# Fitting a minibinder to a DUF488 protein

The binder covered a patch of helices and loops on its target, a DUF488 domain-containing protein from Tautonia. Prolines, valines, an isoleucine and tryptophans made much of this surface hydrophobic, while arginines and a glutamate supplied charge.

Target sequence: MAGSGSGSGAIGTGRELWTVGYGAWPAADRADRLARALSDRGIGLLVDVRIGPCPSDLDPERTYGPRPWHLRAEGSGEGIVALLADRGIAYEWVVELGNPQRQDPAMAVLRSHLDDPSGRWPVHRGLSRLADLVRSSAPPVALLCACADPARCHRSLVAEALSDRHFGGLLPIRDVRTGRLLC

Starting minibinder, 65 residues: MLTVDELFKKYEKALKKYKKPSEELYDLYMKILVVKAIEGPKLSKEKQKKIKSYIKRFDEIQEKQ

Computed backbone of the complex, before any changes:
């Protein structure tokens, strides 16, 4: 039945959060494998936390960025959003949750902003937006980035910060590819 | 609501004002990235070149941290 009468934490906000990096799959099949993996987990909203998803990138085969995650073929306007929509999966880009310093594997800037108790940095607004999306989405939500390994990706920092700041540390975080609980 | 030109003007001022990234500069930088992603292919070559320059200038300021 609906939760014990409280409802807010047990029903709408007690859901788990999923994360995925498309680098987990070979380049040839990435888009289809991602879409299938999301469907298999019942995920209905993919939240892109890349700082540059590059849907306007006209060189999807040769440049840095998601392959084939760009808009389909130059000028088509179709790409990962259309592929996901074919499977009933909504897409949101939250640029504020990106890693602003792409040359720092320690992610020092992002960590510093997340740890700032003032809550004034763009990442804090991104977390508030993400919390709203997680609470309002009936189907499960997944975070998307490029990296194969969640331990090396800012998506794990974002997911942990969301849990800590908005869910009392109680939001389970799962990997889309393996189904494993990450924390 | 800022037009693309108003955003560029505001960003130019912020890049000159700040020696290291501020909350304002990060916020404007992310708006530039949104413009690039959403409107980029439809912008003039001149504006596309400005966006590339803006991203490079931010990266340089951030790397000097």
């Amino acid at each position: 039945m609906a939760g014990s009468g409280s409802g807010s934490g047990a029903i709408g906000t007690g859901r788990e959060l999923w994360t995925v990096g498309y680098g987990a799959w070979p380049a040839a099949d990435r888009a289809d494998r991602l879409a299938r993996a999301l469907s298999d987990r019942g995920i209905g909203l993919l939240v892109d936390v890349r700082i540059g998803p590059c849907p306007s990138d006209l060189d999807p085969e040769r440049t840095y960025g998601p392959r084939p995650w760009h808009l389909r073929a130059e000028g088509s306007g179709e790409g990962i959003v259309a592929l996901l929509a074919d499977r009933g999966i909504a897409y949101e880009w939250v640029v504020e949750l990106g890693n602003p310093q792409r040359q720092d594997p320690a992610m020092a800037v992002l960590r510093s902003h997340l740890d700032d108790p003032s809550g004034r940095w763009p990442v804090h607004r991104g977390l508030s937006r993400l919390a709203d999306l997680v609470r309002s989405s009936a189907p499960p939500v997944a975070l998307l980035c490029a990296c194969a390994d969640p331990a090396r990706c800012h998506r794990s920092l974002v997911a942990e910060a969301l849990s800590d700041r908005h869910f009392g540390g109680l939001l389970p975080i799962r990997d889309v590819r393996t189904g494993r609980l990450l924390c | 609501m800022l037009t693309v030109d108003e955003l560029f003007k505001k960003y130019e001022k912020a890049l000159k004002k700040y020696k290291k990234p501020s909350e304002e500069l990060y916020d404007l930088y992310m708006k530039i990235l949104v413009v690039k992603a959403i409107e980029g292919p439809k912008l003039s070559k001149e504006k596309q070149k400005k966006i590339k320059s803006y991203i490079k200038r931010f990266d340089e300021i951030q790397e000097k941290q």

All structures and binding outcomes here were predicted by computer, not measured.

The binder's second helix made most of the starting contacts. Its Y26 lay among target P100, V109, H113, W121 and P122, and its M30, L33, V34 and A37 continued across the area around target V95 and W93. Binder E23 and D27 formed salt bridges with target R125. From the third helix, D59 paired with target R102, and Q62 hydrogen-bonded to the backbone of target P100.

A script chose the substitutions, applying each set to the best design so far.

## 1. Q62K and E63K

With Q62K and E63K, the predicted result was a loss of binding. The binder sat differently: K62 gave up glutamine's hydrogen bond to target P100, instead pairing with target E92 and bonding to the W93 backbone. Position 63 lost a faint contact with target Q103. The new polar contacts apparently did not make up for the old arrangement, and the starting design stayed.

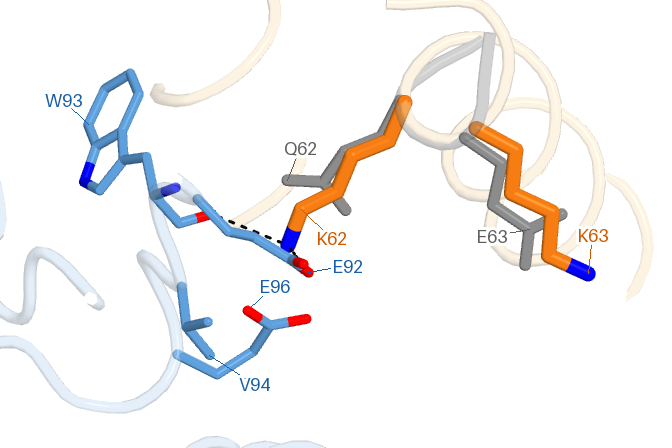
Q62K and E63K near target E92, W93 and E96 (blue), with the old binder laid onto the new pose, old side chains gray and new ones orange. Dashes in these pictures mark polar contacts in a single prediction; a bond that most other predictions lack is treated as absent in the text.

## 2. Y29F and A37V

Once Y29F and A37V were introduced, the modelled interaction strengthened. Either ring at position 29 only grazed target I51. Further along helix 2, alanine had touched target P55 and W93, whereas valine reached P53, C54, L71 and W93. Its extra methyl groups plausibly filled this hydrophobic corner better, though Y29F may have contributed. Both were carried forward.

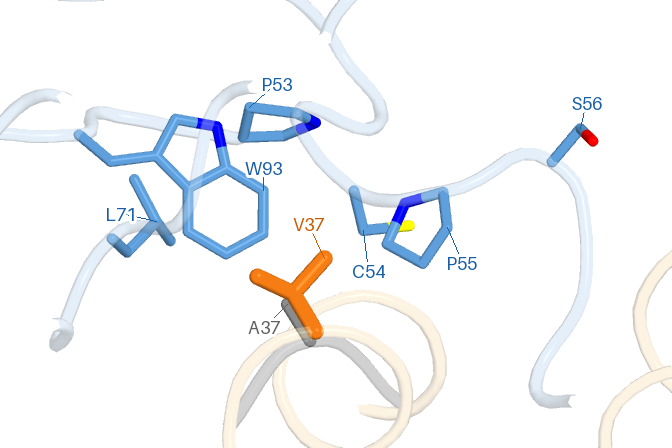
A37V among target P53, C54, P55, L71 and W93.

## 3. M30Y and I38K

For the M30Y and I38K variant, expected binding was stronger than that of design 2. Tyrosine, in the middle of helix 2, rested on the same target residues as methionine: I51, V95, E96 and P122. Position 38 stayed at the margin, near target L71. These similar contacts did not reveal which substitution helped. Both were kept, making this the best design so far.

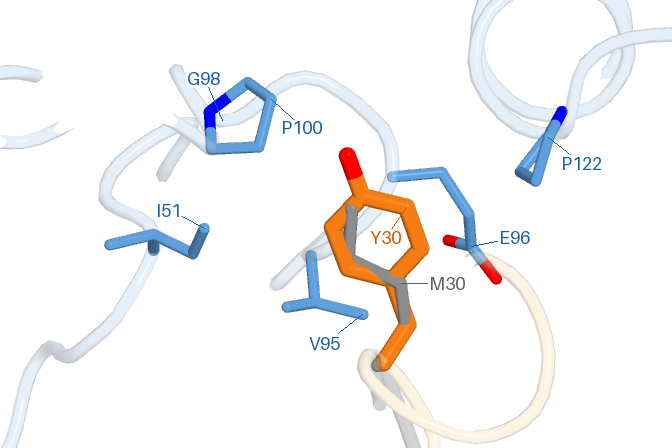
M30Y against target I51, V95, E96 and P122.

## 4. E23Q and K36L

E23Q and K36L made what was predicted to be a far poorer binder than design 3. Glutamine removed a negative charge but still lay against target R120 and W121. Lysine 36 had skimmed target C54, while leucine settled on target L58, and binder K52 gained a salt bridge with target D59. The contacts did not explain so large a loss. Neither substitution was kept.

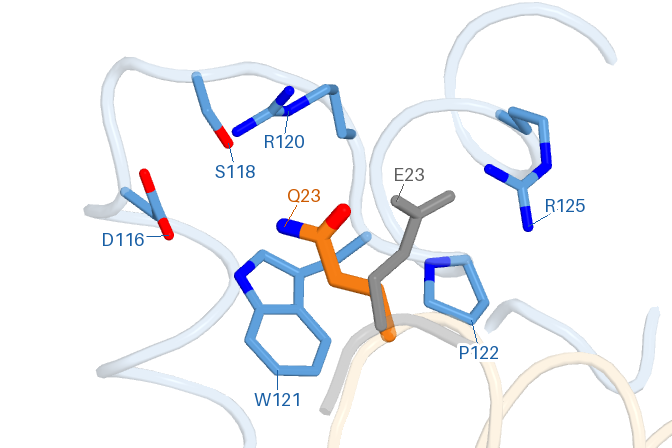
E23Q beside target R120, W121 and R125.

## 5. E23R, Y30W and V37A

With E23R, Y30W and V37A engineered in, the target had a much looser predicted partner. Arginine 23 bonded to the backbone of target R120 but brought like charges together. Tryptophan 30 exchanged target P122 for P100 and bonded to the V95 backbone, while alanine 37 lost target P53 and L71.

The binder shifted, bringing its K36 and Q48 onto target L58 and its V34 off target V95. Repulsion, excess bulk and lost packing were all plausible causes, and the set was discarded.

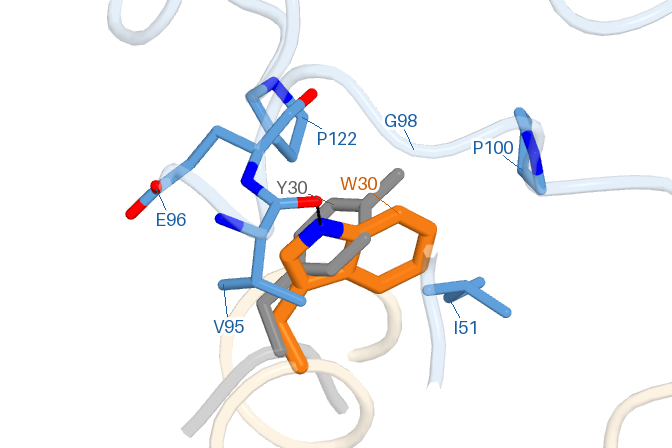
Y30W among target I51, V95, E96, P100 and P122.

## 6. V37A and Q62E

When the binder took on V37A and Q62E, computed binding fell. Alanine retained only target W93 from valine's hydrophobic corner. Glutamate 62 lost the hydrogen bond to target P100, consistent with a carboxylate being unable to donate to a backbone carbonyl. Either loss could have mattered, and design 3 stayed ahead.

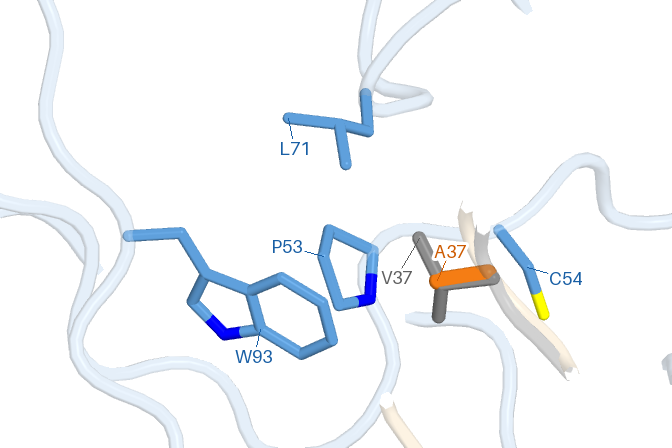
V37A facing target P53, C54, L71 and W93.

## 7. V34N and Q62L

Once V34N and Q62L were in place, the predicted interaction weakened. Asparagine 34 kept target W93 but lost V95, leaving a polar amide on a hydrophobic surface. Leucine 62 gave up the backbone hydrogen bond while lying against target P100 and Q101. Shielding the amide from water may have been costly, but the two effects could not be separated. Both substitutions were dropped.

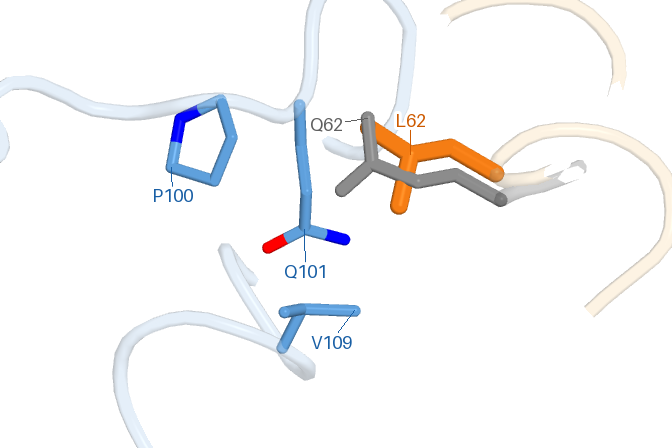
Q62L near target P100, Q101 and V109.

## 8. Y30F and K38R

For the Y30F and K38R variant, expected binding was on par with design 3. Phenylalanine preserved tyrosine's contacts with target I51, V95, E96 and P122, suggesting that the hydroxyl was dispensable. Arginine 38, like lysine, only brushed the target around L71. With no gain, the best design so far stood.

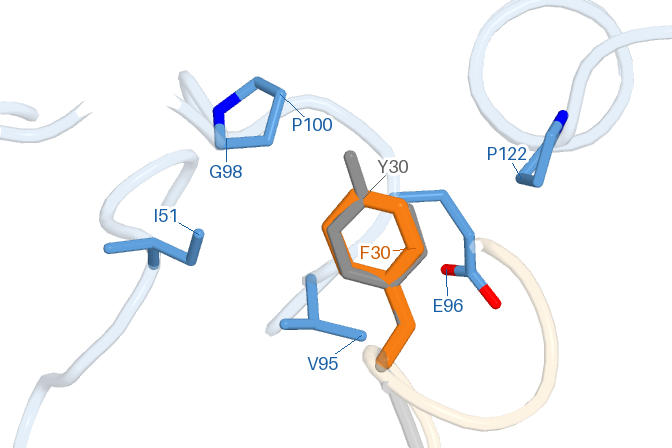
Y30F against target I51, V95, E96 and P122.

## 9. E23D, L33F and D59K

E23D, L33F and D59K gave a binder predicted to be about level with design 3. Aspartate 23 formed a salt bridge with target R120, while the charge reversal at 59 broke the one with target R102. Phenylalanine 33 kept target I51 and traded V95 for G52.

Nearby, binder F29 settled onto target I51 and P100, and binder Y30 bonded to the backbone of target G98. Gains may have offset losses. Nothing was carried forward.

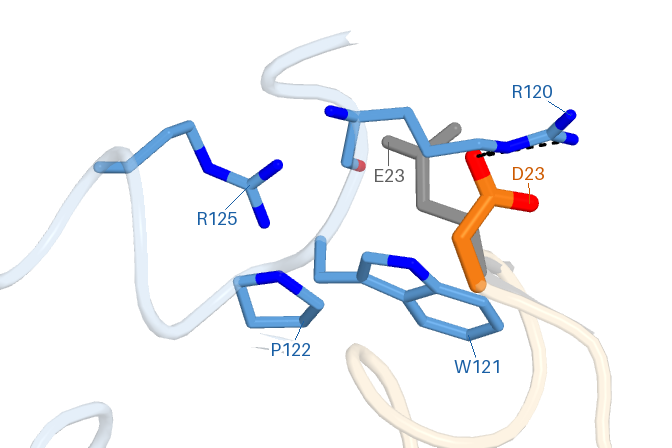
E23D beside target R120, W121 and R125.

## 10. P21I and Y30V

Building in P21I and Y30V gave the target a far looser modelled partner. Loop position 21 still only grazed target W121, but valine 30 lost target I51 and V95. The binder shifted and picked up contacts elsewhere, while its Y26, L33 and V34 lost target V109, V95 and W93, respectively. Valine was probably too short to span this central site, although replacing a proline could also have altered the loop. Design 3 was retained.

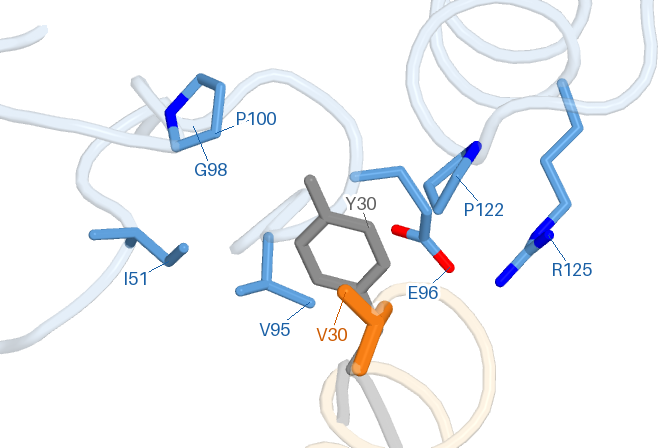
Y30V with target I51, V95, E96 and P122.

## 11. E23T and Y30M

With E23T and Y30M, the predicted result was essentially no change in binding. Threonine 23 stayed against target R120 and W121 without a negative charge. Methionine 30 lost target E96 but still reached I51, V95 and P122, so a long, flexible side chain seemed able to stand in for the ring. That was a further reason not to credit tyrosine alone for design 3, which remained the best so far.

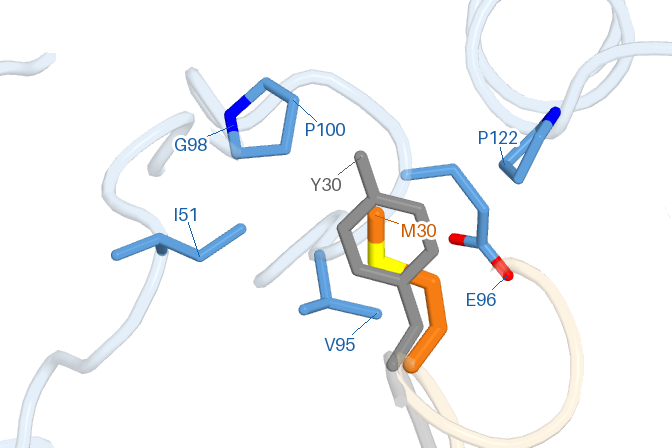
Y30M among target I51, V95, E96 and P122.

## 12. Y30E and K52I

After Y30E and K52I were introduced, the computed interaction weakened. Glutamate 30 lost target I51 and put a negative charge near target E96, and binder L33 came off target V95. Isoleucine 52 reached target L58, P60 and Y64 where lysine had made no lasting contact, and binder K36 and Q48 also engaged target Y64. These additions apparently could not offset a charge in the hydrophobic center. The pair was dropped.

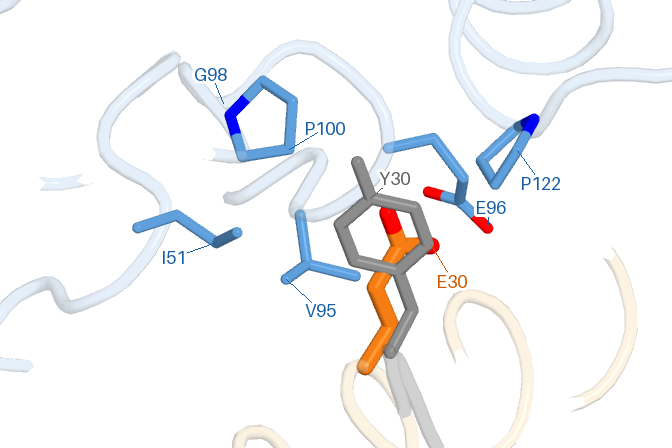
Y30E near target I51, V95, E96 and P122.

## 13. E23D, Q48S and I55T

For the E23D, Q48S and I55T variant, expected binding roughly matched design 3. Aspartate kept glutamate's contacts with target R120 and W121. On helix 3, position 48 remained without a stable partner, and position 55 still only skimmed target R102. Little changed at the interface, and none of the substitutions was adopted.

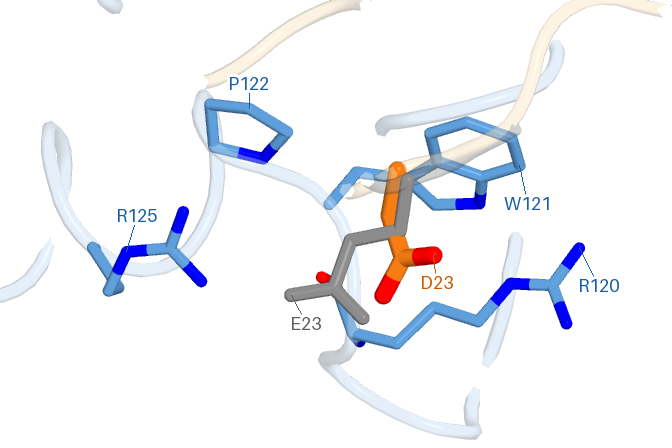
E23D alongside target R120 and W121.

## 14. Y26I and K42S

Y26I and K42S produced a binder predicted to be poorer than design 3. Isoleucine 26 held on to target W121 and P122 but lost P100, V109 and H113. Position 42 had no persistent target contact in either form. The shorter reach at 26 was therefore the likelier cause, and both substitutions were left behind.

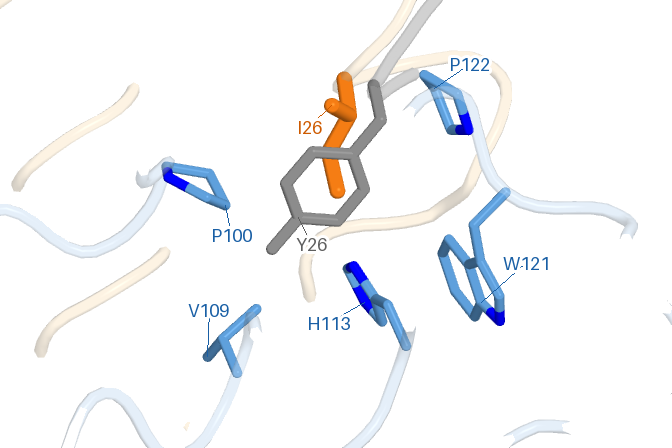
Y26I facing target P100, V109, H113, W121 and P122.

## 15. Y26M, Q48R and Q62L

With Y26M, Q48R and Q62L engineered in, the target gained a tighter predicted partner. Methionine 26 kept all of tyrosine's target neighbors except V109. Leucine 62 now covered that residue, along with target P100 and Q101, at the price of glutamine's hydrogen bond. Arginine brought the previously unengaged position 48 onto target L58.

Binder F29 and F58 also closed around target P100, although binder V34 lost target V95. Broader hydrophobic packing may have driven the gain, but no substitution was isolated, and Q62L had also appeared in the less favored design 7. All three were carried forward.

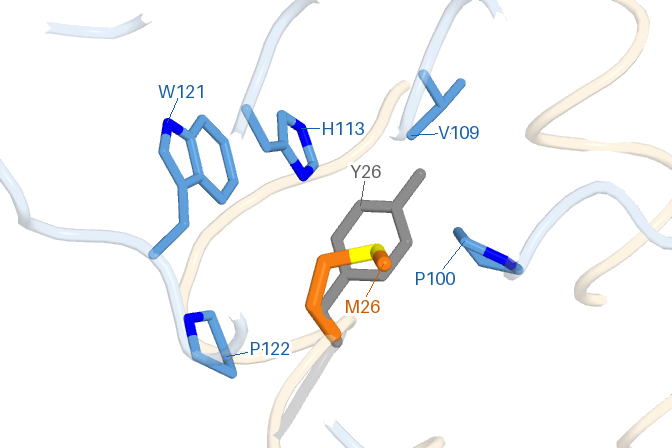
Y26M among target P100, V109, H113, W121 and P122.

## 16. M26D, E39K and R48Q

When the binder took on M26D, E39K and R48Q, predicted binding dropped sharply from design 15. Aspartate 26 lost target P100 and H113, glutamine 48 barely reached target L58, and position 39 still lacked a steady partner. Binder F29 and F58 also left target P100, and binder E23 left target W121. A short, charged residue probably suited the hydrophobic site at 26 badly, though the other substitutions may have added to the loss. None was kept.

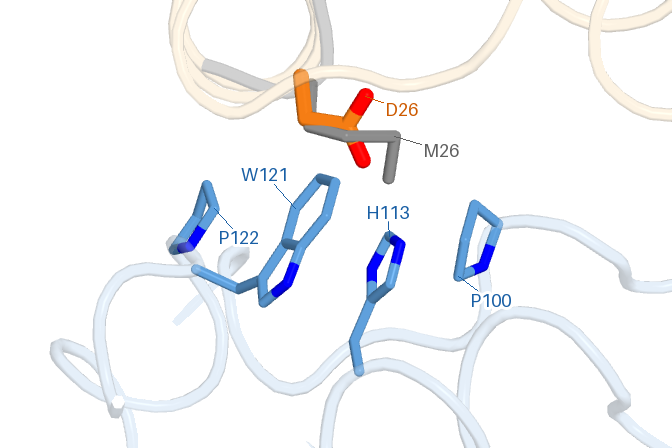
M26D with target P100, H113, W121 and P122.

## 17. E23D, L33V and D59N

Once E23D, L33V and D59N were introduced, the modelled interaction held about steady. Positions 23 and 59 lost their salt bridges with target R120 and R102. Valine 33 kept target I51 and V95 and added W93, while binder V34 regained target V95. Either those salt bridges contributed little or the extra packing compensated. Design 15 stayed.

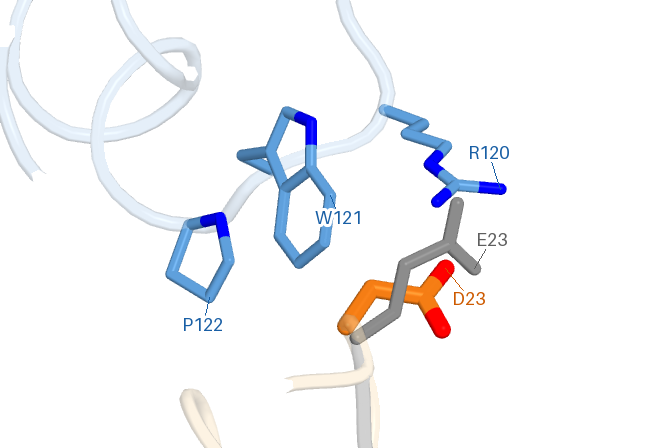
E23D near target R120, W121 and P122.

## 18. P21A and K36L

For the P21A and K36L variant, expected binding was far weaker than that of design 15. Alanine 21 lost proline's light contacts with target H113 and W121, and leucine 36 lost lysine's contact with target S56. Binder F58 left target P100, while binder V34 regained target V95. These modest changes did not readily explain the size of the drop. K36L was a suspect because design 4 shared it, but it was never tested alone. The pair was discarded.

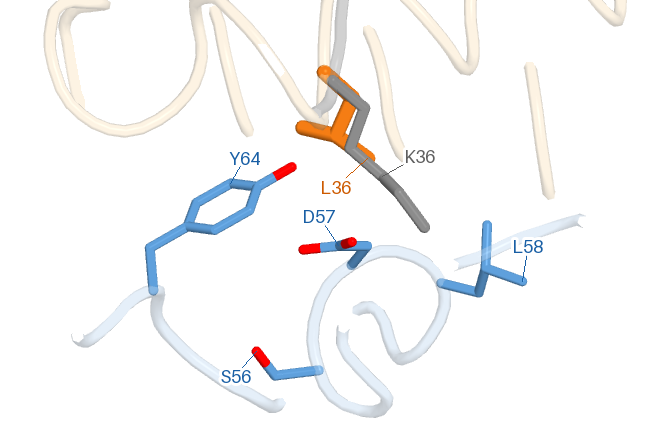
K36L near target S56, D57, L58 and Y64.

## The best design overall

Design 15 finished on top, with predicted binding far better than the start and a confidently modelled interface. It carried Y26M, Y29F, M30Y, A37V, I38K, Q48R and Q62L.

Final sequence: MLTVDELFKKYEKALKKYKKPSEELMDLFYKILVVKVKEGPKLSKEKRKKIKSYIKRFDEILEKQ

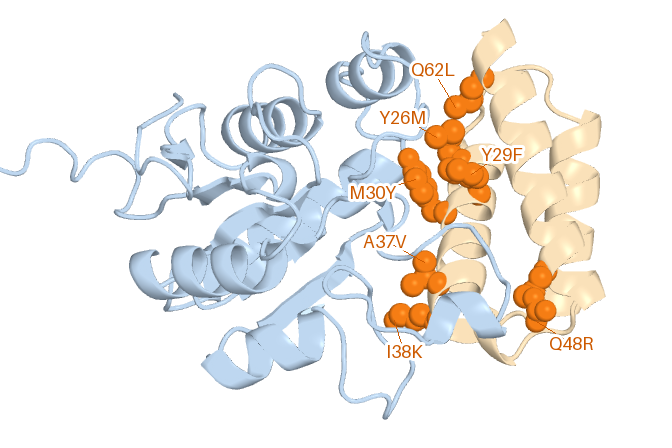
The final complex, with the target pale blue, the binder pale orange and side chains that differ from the start as orange spheres.

## What this target wanted from a binder

The predictions favored a hydrophobic face on helix 2, supported by helix 3. Because substitutions came in groups, the preferences at each position remained inferences.

Binder positions 26 and 30 seemed to need reach. Methionine or tyrosine at 26 spanned target P100, H113, W121 and P122, while tyrosine, phenylalanine or methionine at 30 linked target I51, V95 and P122. Hydrophobic residues at 33 and 34 and valine at 37 extended that face toward target W93. The favored design also surrounded target P100 with binder F29, F58 and L62, and set R48 against target L58.

Salt bridges from binder positions 23 and 59 looked negotiable, while the one from D27 to target R125 went untested. The predictions argued against short or acidic residues at 26 and 30, and against charged residues at 62. More tentatively, they disfavored tryptophan at 30, arginine at 23, asparagine at 34, leucine at 36 and replacing the binder's loop proline, P21.